Designing a minibinder against a Secundilactobacillus acetyl-CoA carboxylase

This site poses a problem of mixed chemistry. Its strands and loops present aromatic and other nonpolar side chains close to acidic and basic ones, so a binder must cover oily surface while accommodating charges that are comfortable in water. The target is an acetyl-CoA carboxylase sequence from Secundilactobacillus, possibly a single domain, and the binder has 89 residues.

Target sequence: MSMMDEKNETEAEVARREAKLIYDRLVPLFDARVNRTQYWLSVTNESFEGKINFFFNSKAARQRKRSIPLHSIESSYDNLVFLELVLHELRKKTLLTIDFLGFEDKRWPSDDSHIEQKRDHLET

Starting binder: GEEEELDEVVEKLFEELLELIEAYEIESKEEGMAYAKNVVSKYVENSEKARAIANAVMYRAFRVRSLGEDEEEMKERAKEAARRILRRQ

All structures and binding effects here are computed estimates, and none has been tested by experiment. Each mutant is made from and compared with the reference, meaning the best design so far.

Is it correct to say that the E27L mutant outperforms the reference? The binder's loop residue Glu27 lies against the target's Arg64, forms a salt bridge with it, and shares a backbone hydrogen bond with the target's Ser67. Correct; it is predicted to bind better and becomes the reference. Leu27 gives up the salt bridge but keeps the other contacts. Leucine probably suits the nonpolar stretch of the arginine side chain, and an exposed ion pair may be worth less here than that fit.

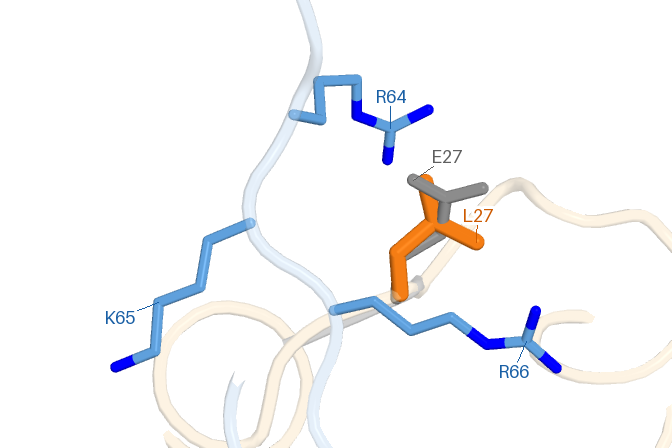
E27L beside the target's Arg64, Lys65 and Arg66, with the old side chain gray, the new one orange and target residues blue. These views use one predicted model apiece and draw its polar contacts as dashes; only those that persist from model to model count as bonds in the text.

Suppose E30A were introduced in the binder's second helix, where Glu30 forms a salt bridge with the target's Lys65. What would happen to binding? It would probably weaken greatly. Ala30 only grazes the target's Lys65 and Glu123, and the binder's Lys29 is no longer close to Lys65. Easing that repulsion apparently cannot make up for losing the lysine's acidic partner.

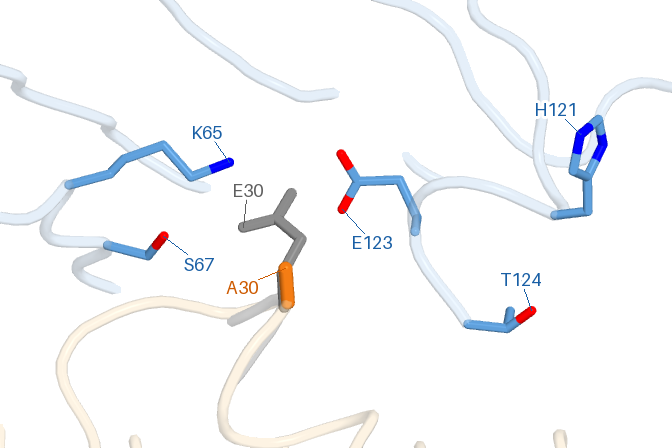
E30A with the target's Lys65, Ser67 and Glu123.

Does I85W reduce binding? Ile85, in the binder's fourth helix, rests against the target's Phe48. Yes, it is predicted to reduce it sharply. The mutant cannot be placed reliably on the target, so its contacts are unknown. Tryptophan may be too large for a space that the binder's third and fourth helices share around Phe48.

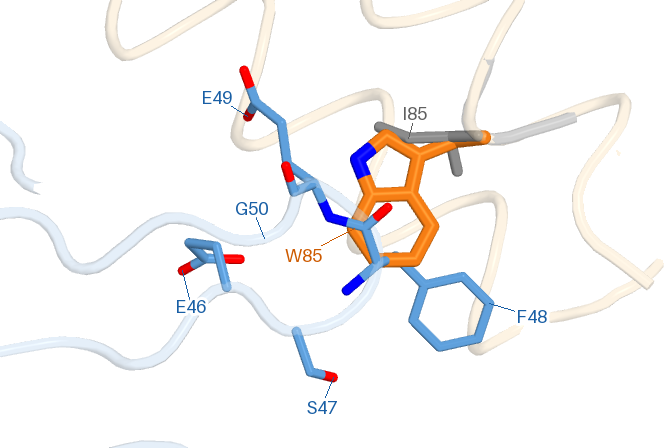
I85W laid onto the earlier design's pose, with the target's Ser47, Phe48 and Glu49.

How does K29W affect recognition of the target? Lys29, in the binder's second helix, touches the target's Phe55 and Ser67, hydrogen bonds to Ser67 through its backbone, and sits near the like charge of Lys65. Predicted recognition suffers. Trp29 keeps the Phe55 contact and the hydrogen bond and removes the repulsion, but no longer lies against Ser67. These changes do not clearly explain the decline.

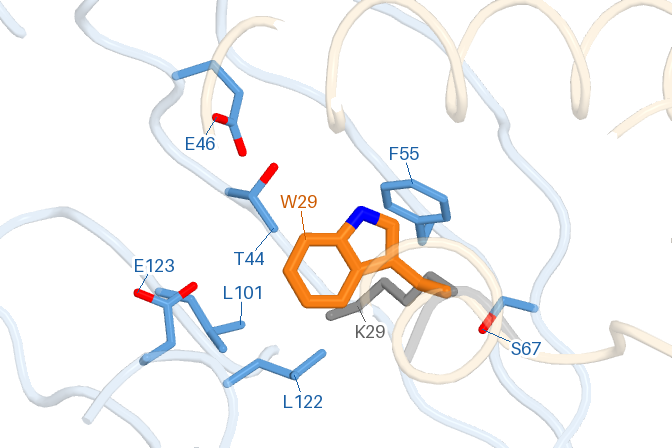
K29W with the target's Phe55, Ser67 and Leu101.

Tighter or looser binding after A81H? Ala81, in the binder's fourth helix, only brushes the target's Glu49. Much looser, by prediction, and no dependable binding arrangement emerges. One possibility is that the alanine occupies a tight spot where a ring disturbs the binder's helices or their approach to the target.

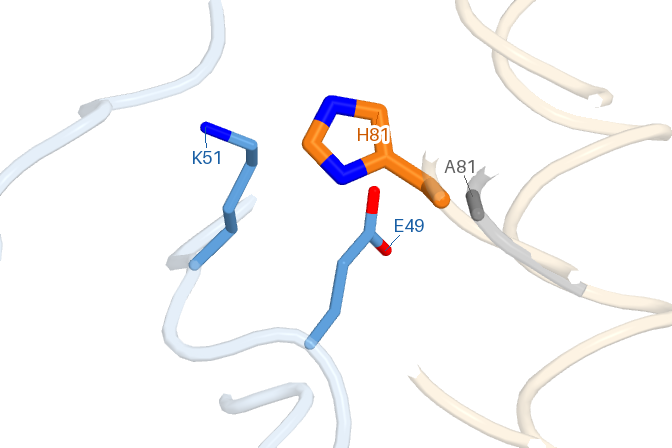
A81H with the target's Glu49 and Lys51.

What does A81R, replacing that same alanine at the edge of the target's Glu49, do to affinity? It lowers predicted affinity greatly, and again the mutant's placement is uncertain. Arginine could in principle pair with the glutamate, but there is no trustworthy evidence that it does. Histidine and arginine both add bulk, which suggests that size matters more than charge here.

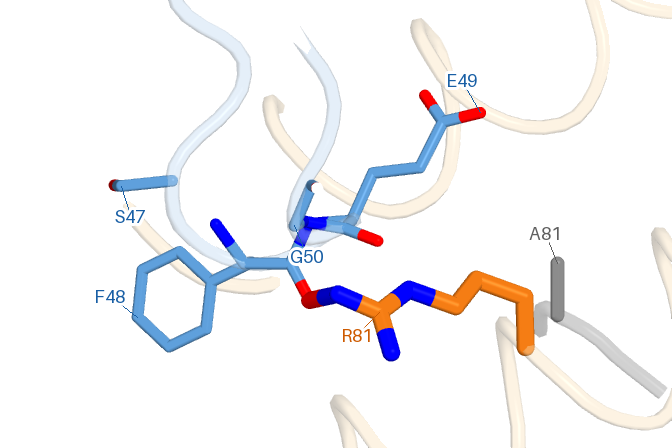
A81R with the target's Ser47, Phe48 and Glu49.

Is it correct that the S28D mutant binds better than the reference? Ser28, in the binder's loop, lies against the target's Lys65. Incorrect; it is predicted to underperform by a wide margin. Asp28 keeps that contact, adds a salt bridge to Lys65 and reaches the target's Arg66, so the contacts do not explain the result. Perhaps aspartate strains the loop or crowds negative charge near the binder's Glu30 and Glu31.

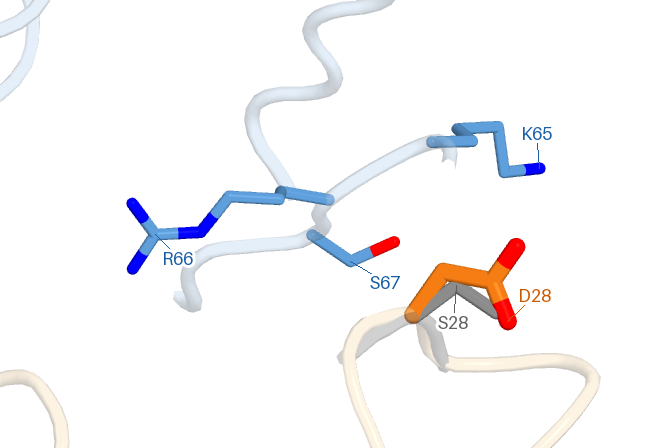
S28D with the target's Lys65, Arg66 and Ser67.

Suppose Y59W were introduced in the binder's third helix. Tyr59 touches the target's Asn53, Phe55, Pro69 and Ser72 and hydrogen bonds to the backbone of His71. What would happen to binding? It would likely improve, and this mutant becomes the reference, carrying E27L+Y59W. Trp59 loses the hydrogen bond but retains the other contacts and also lies against the target's Phe54 and His71. The broader ring probably covers this strand surface well enough to outweigh the lost bond.

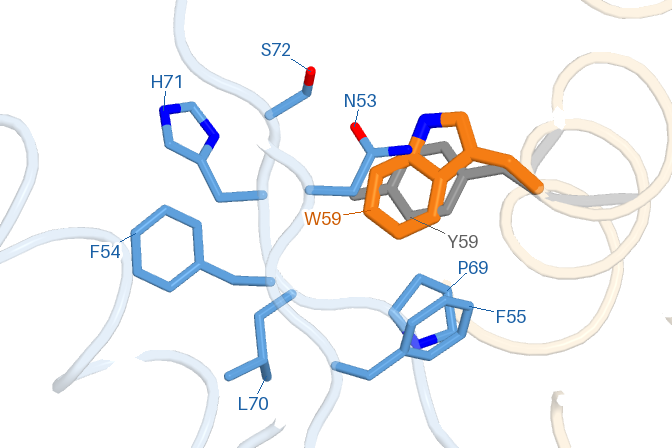
Y59W with the target's Asn53, Phe54, Phe55, Pro69, His71 and Ser72.

Does E31I reduce binding? Glu31, in the binder's second helix, forms a salt bridge with the target's Arg64. Yes, the prediction is a large reduction, with no convincing placement on the target. Isoleucine cannot pair with a charge, and with Glu27 already replaced, Arg64 may depend on this acid. A nonpolar side chain thus fares quite differently at two positions facing the same arginine.

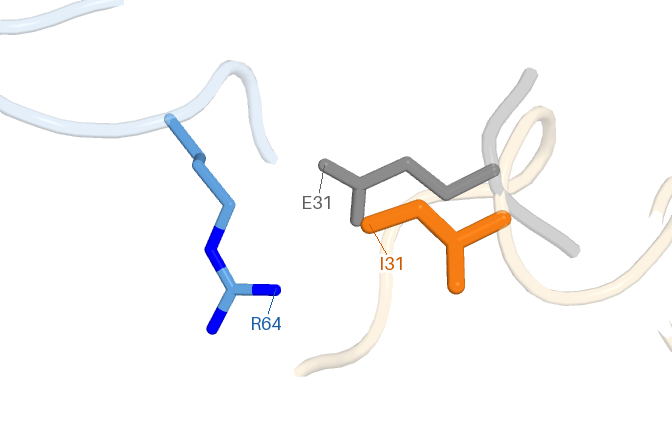
E31I with the target's Arg64.

How well does the binder recognise its target after S66Y? Ser66, in the binder's third helix, touches the target's Pro69. Predicted recognition improves, and the reference now carries E27L+Y59W+S66Y. Tyr66 contacts the target's Ile68 as well as Pro69, while the binder's Leu67 gains a contact with the target's Arg25. The ring likely covers nonpolar surface that serine is too short to reach.

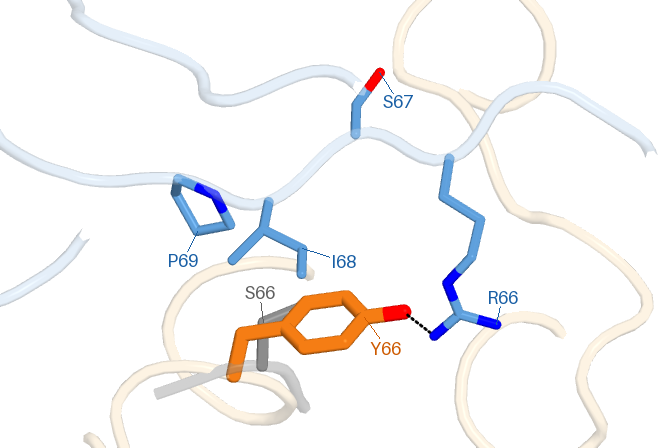
S66Y with the target's Ser67, Ile68 and Pro69.

Tighter or looser after E48K? The binder's Glu48, in its third helix, rests against the target's Phe48. Neither, really, in the prediction, so the reference stays. Lys48 touches the same ring. Both side chains have a hydrocarbon stem, which probably supplies the contact whatever the charge at the tip.

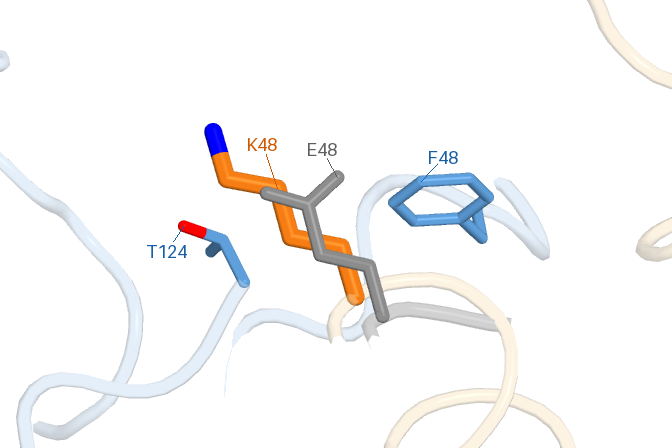
E48K with the target's Phe48 and Thr124.

What does K29Y do to affinity? The binder's Lys29 still touches the target's Phe55 and Ser67, near the positive Lys65. Nothing meaningful; predicted affinity holds steady and the lysine stays. Tyr29 keeps the Phe55 contact and the backbone hydrogen bond to Ser67. It sheds both the repulsion and the close fit against Ser67, with no evident net benefit.

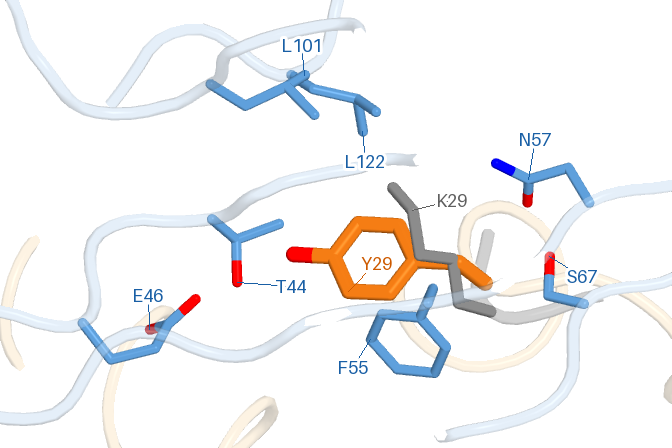
K29Y with the target's Phe55, Asn57 and Ser67.

Is it correct to say that the A52T mutant outperforms the reference? Ala52, in the binder's third helix, sits against the target's Phe48. Incorrect; it is predicted to bind far less well. Thr52 still touches Phe48, but the binder's Arg88 loses its hydrogen bond to the backbone of the target's Ser47. The branched side chain may nudge this target loop out of register, and threonine is also less suited to a helix than alanine.

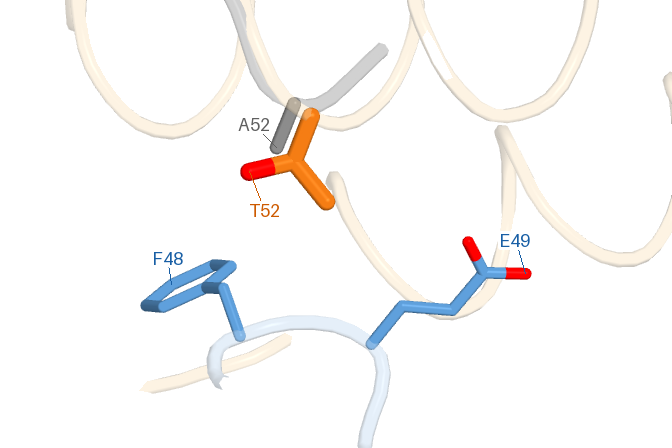
A52T with the target's Phe48 and Glu49.

Suppose E76R were introduced in the binder's fourth helix, where Glu76 makes no lasting contact with the target. What would happen to binding? Probably little change at all, and the replacement is not kept. Arg76 also stays clear of the target, which presumably explains why reversing the charge matters so little.

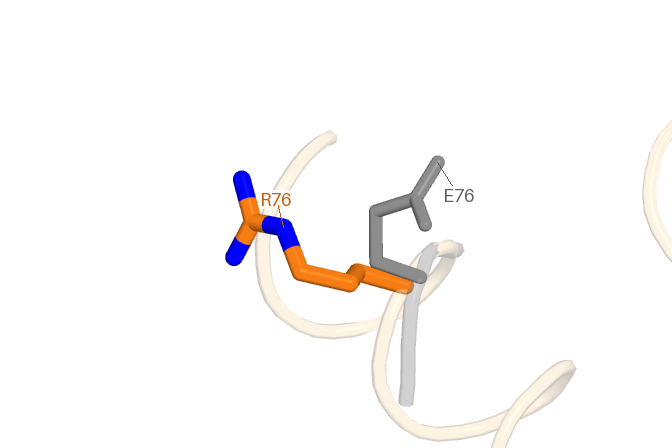
E76R, with no target residue close enough to be drawn.

Does E25Y reduce binding? The binder's loop residue Glu25 hydrogen bonds to the target's Arg64 through its backbone. No, predicted binding holds, and the reference is unchanged. Tyr25 makes the same bond. Because the main chain provides the contact, the side chain's identity probably counts for little.

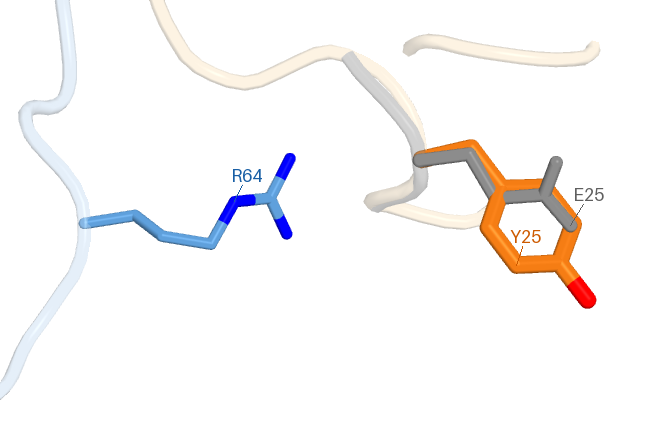
E25Y with the target's Arg64.

What happens to recognition if K29W is made in the present reference, which includes Trp59 and Tyr66? The binder's Lys29 has the same contacts with the target's Phe55 and Ser67 and remains near Lys65. Predicted recognition looks essentially the same, so the lysine is retained. Trp29 again keeps Phe55 and the backbone hydrogen bond, and this time the binder's Phe62 gains a contact with Ser67. That may offset the earlier penalty, suggesting that a replacement's effect depends on the rest of the design.

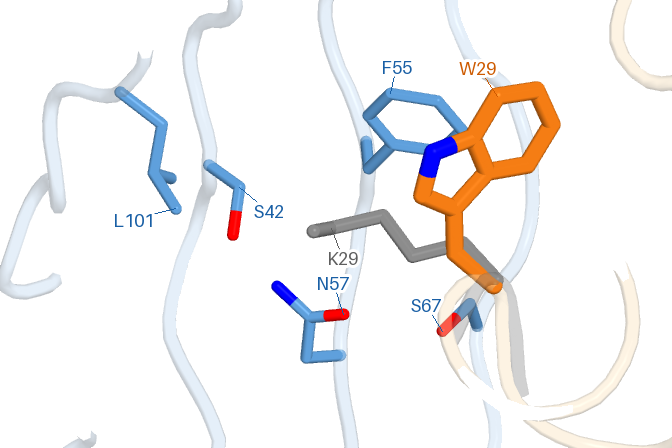
K29W with the target's Phe55, Asn57, Ser67 and Leu101.

Tighter or looser binding after K49V? Lys49, in the binder's third helix, lies against the target's Phe48. Neither is expected, and the reference stands. Val49 also touches the ring, so this position seems to need only some hydrocarbon surface, which either residue can offer.

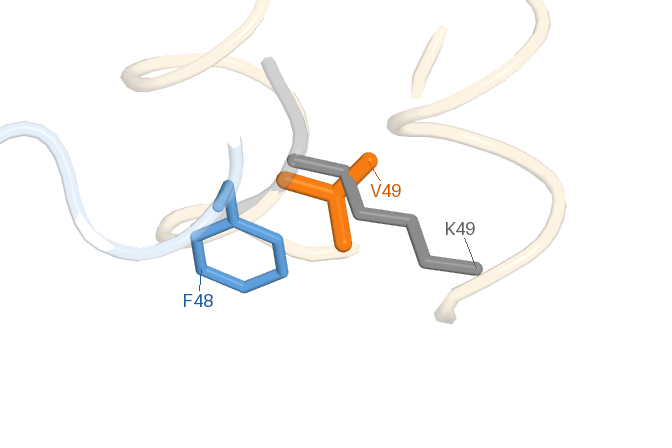
K49V with the target's Phe48.

The best design overall carries E27L+Y59W+S66Y. It is predicted to bind far better than the starting binder, and its interface is modelled with confidence.

Final binder: GEEEELDEVVEKLFEELLELIEAYEILSKEEGMAYAKNVVSKYVENSEKARAIANAVMWRAFRVRYLGEDEEEMKERAKEAARRILRRQ

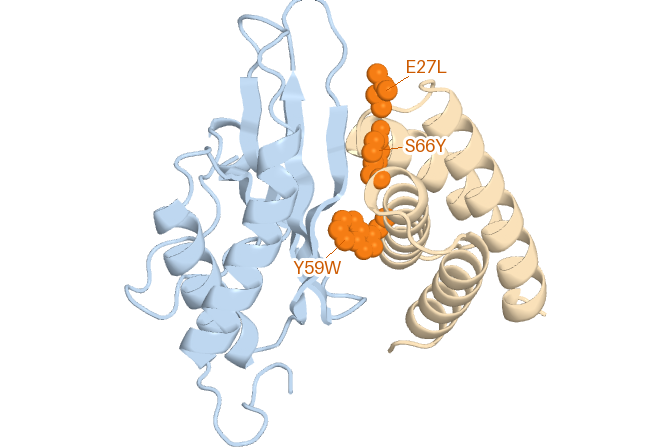
The final complex, with the target pale blue, the binder pale orange and side chains that differ from the start shown as orange spheres.

On the target's strand surface around Phe55, Ile68 and Pro69, the predictions favor broad aromatic side chains: tryptophan at binder position 59 and tyrosine at 66, flanked by the binder's Met58, Phe62 and Leu67. At the target's basic loop, they favor leucine at position 27 against Arg64 and Arg66, with the binder's Glu30 and Glu31 kept as partners for Lys65 and Arg64. Serine is preferred to aspartate at 28, and aromatic rings offer no advantage over lysine at 29. Binder positions 27 and 29 also hold the target's Ser67 through their backbones.

Around the target's Phe48 and Glu49, the predictions favor preserving a close fit, with alanine at binder positions 52 and 81, isoleucine at 85, and Arg88 bonded to the loop's backbone. The binder's Asn55 and Arg60 supply polar partners for the target's Glu46 and Glu49, though neither is varied here. Binder positions 25, 48, 49 and 76 tolerate the replacements tried. The changes to avoid are extra bulk at 52, 81 or 85, removal of the acids at 30 or 31, and a new charge chosen only because an opposite one lies nearby.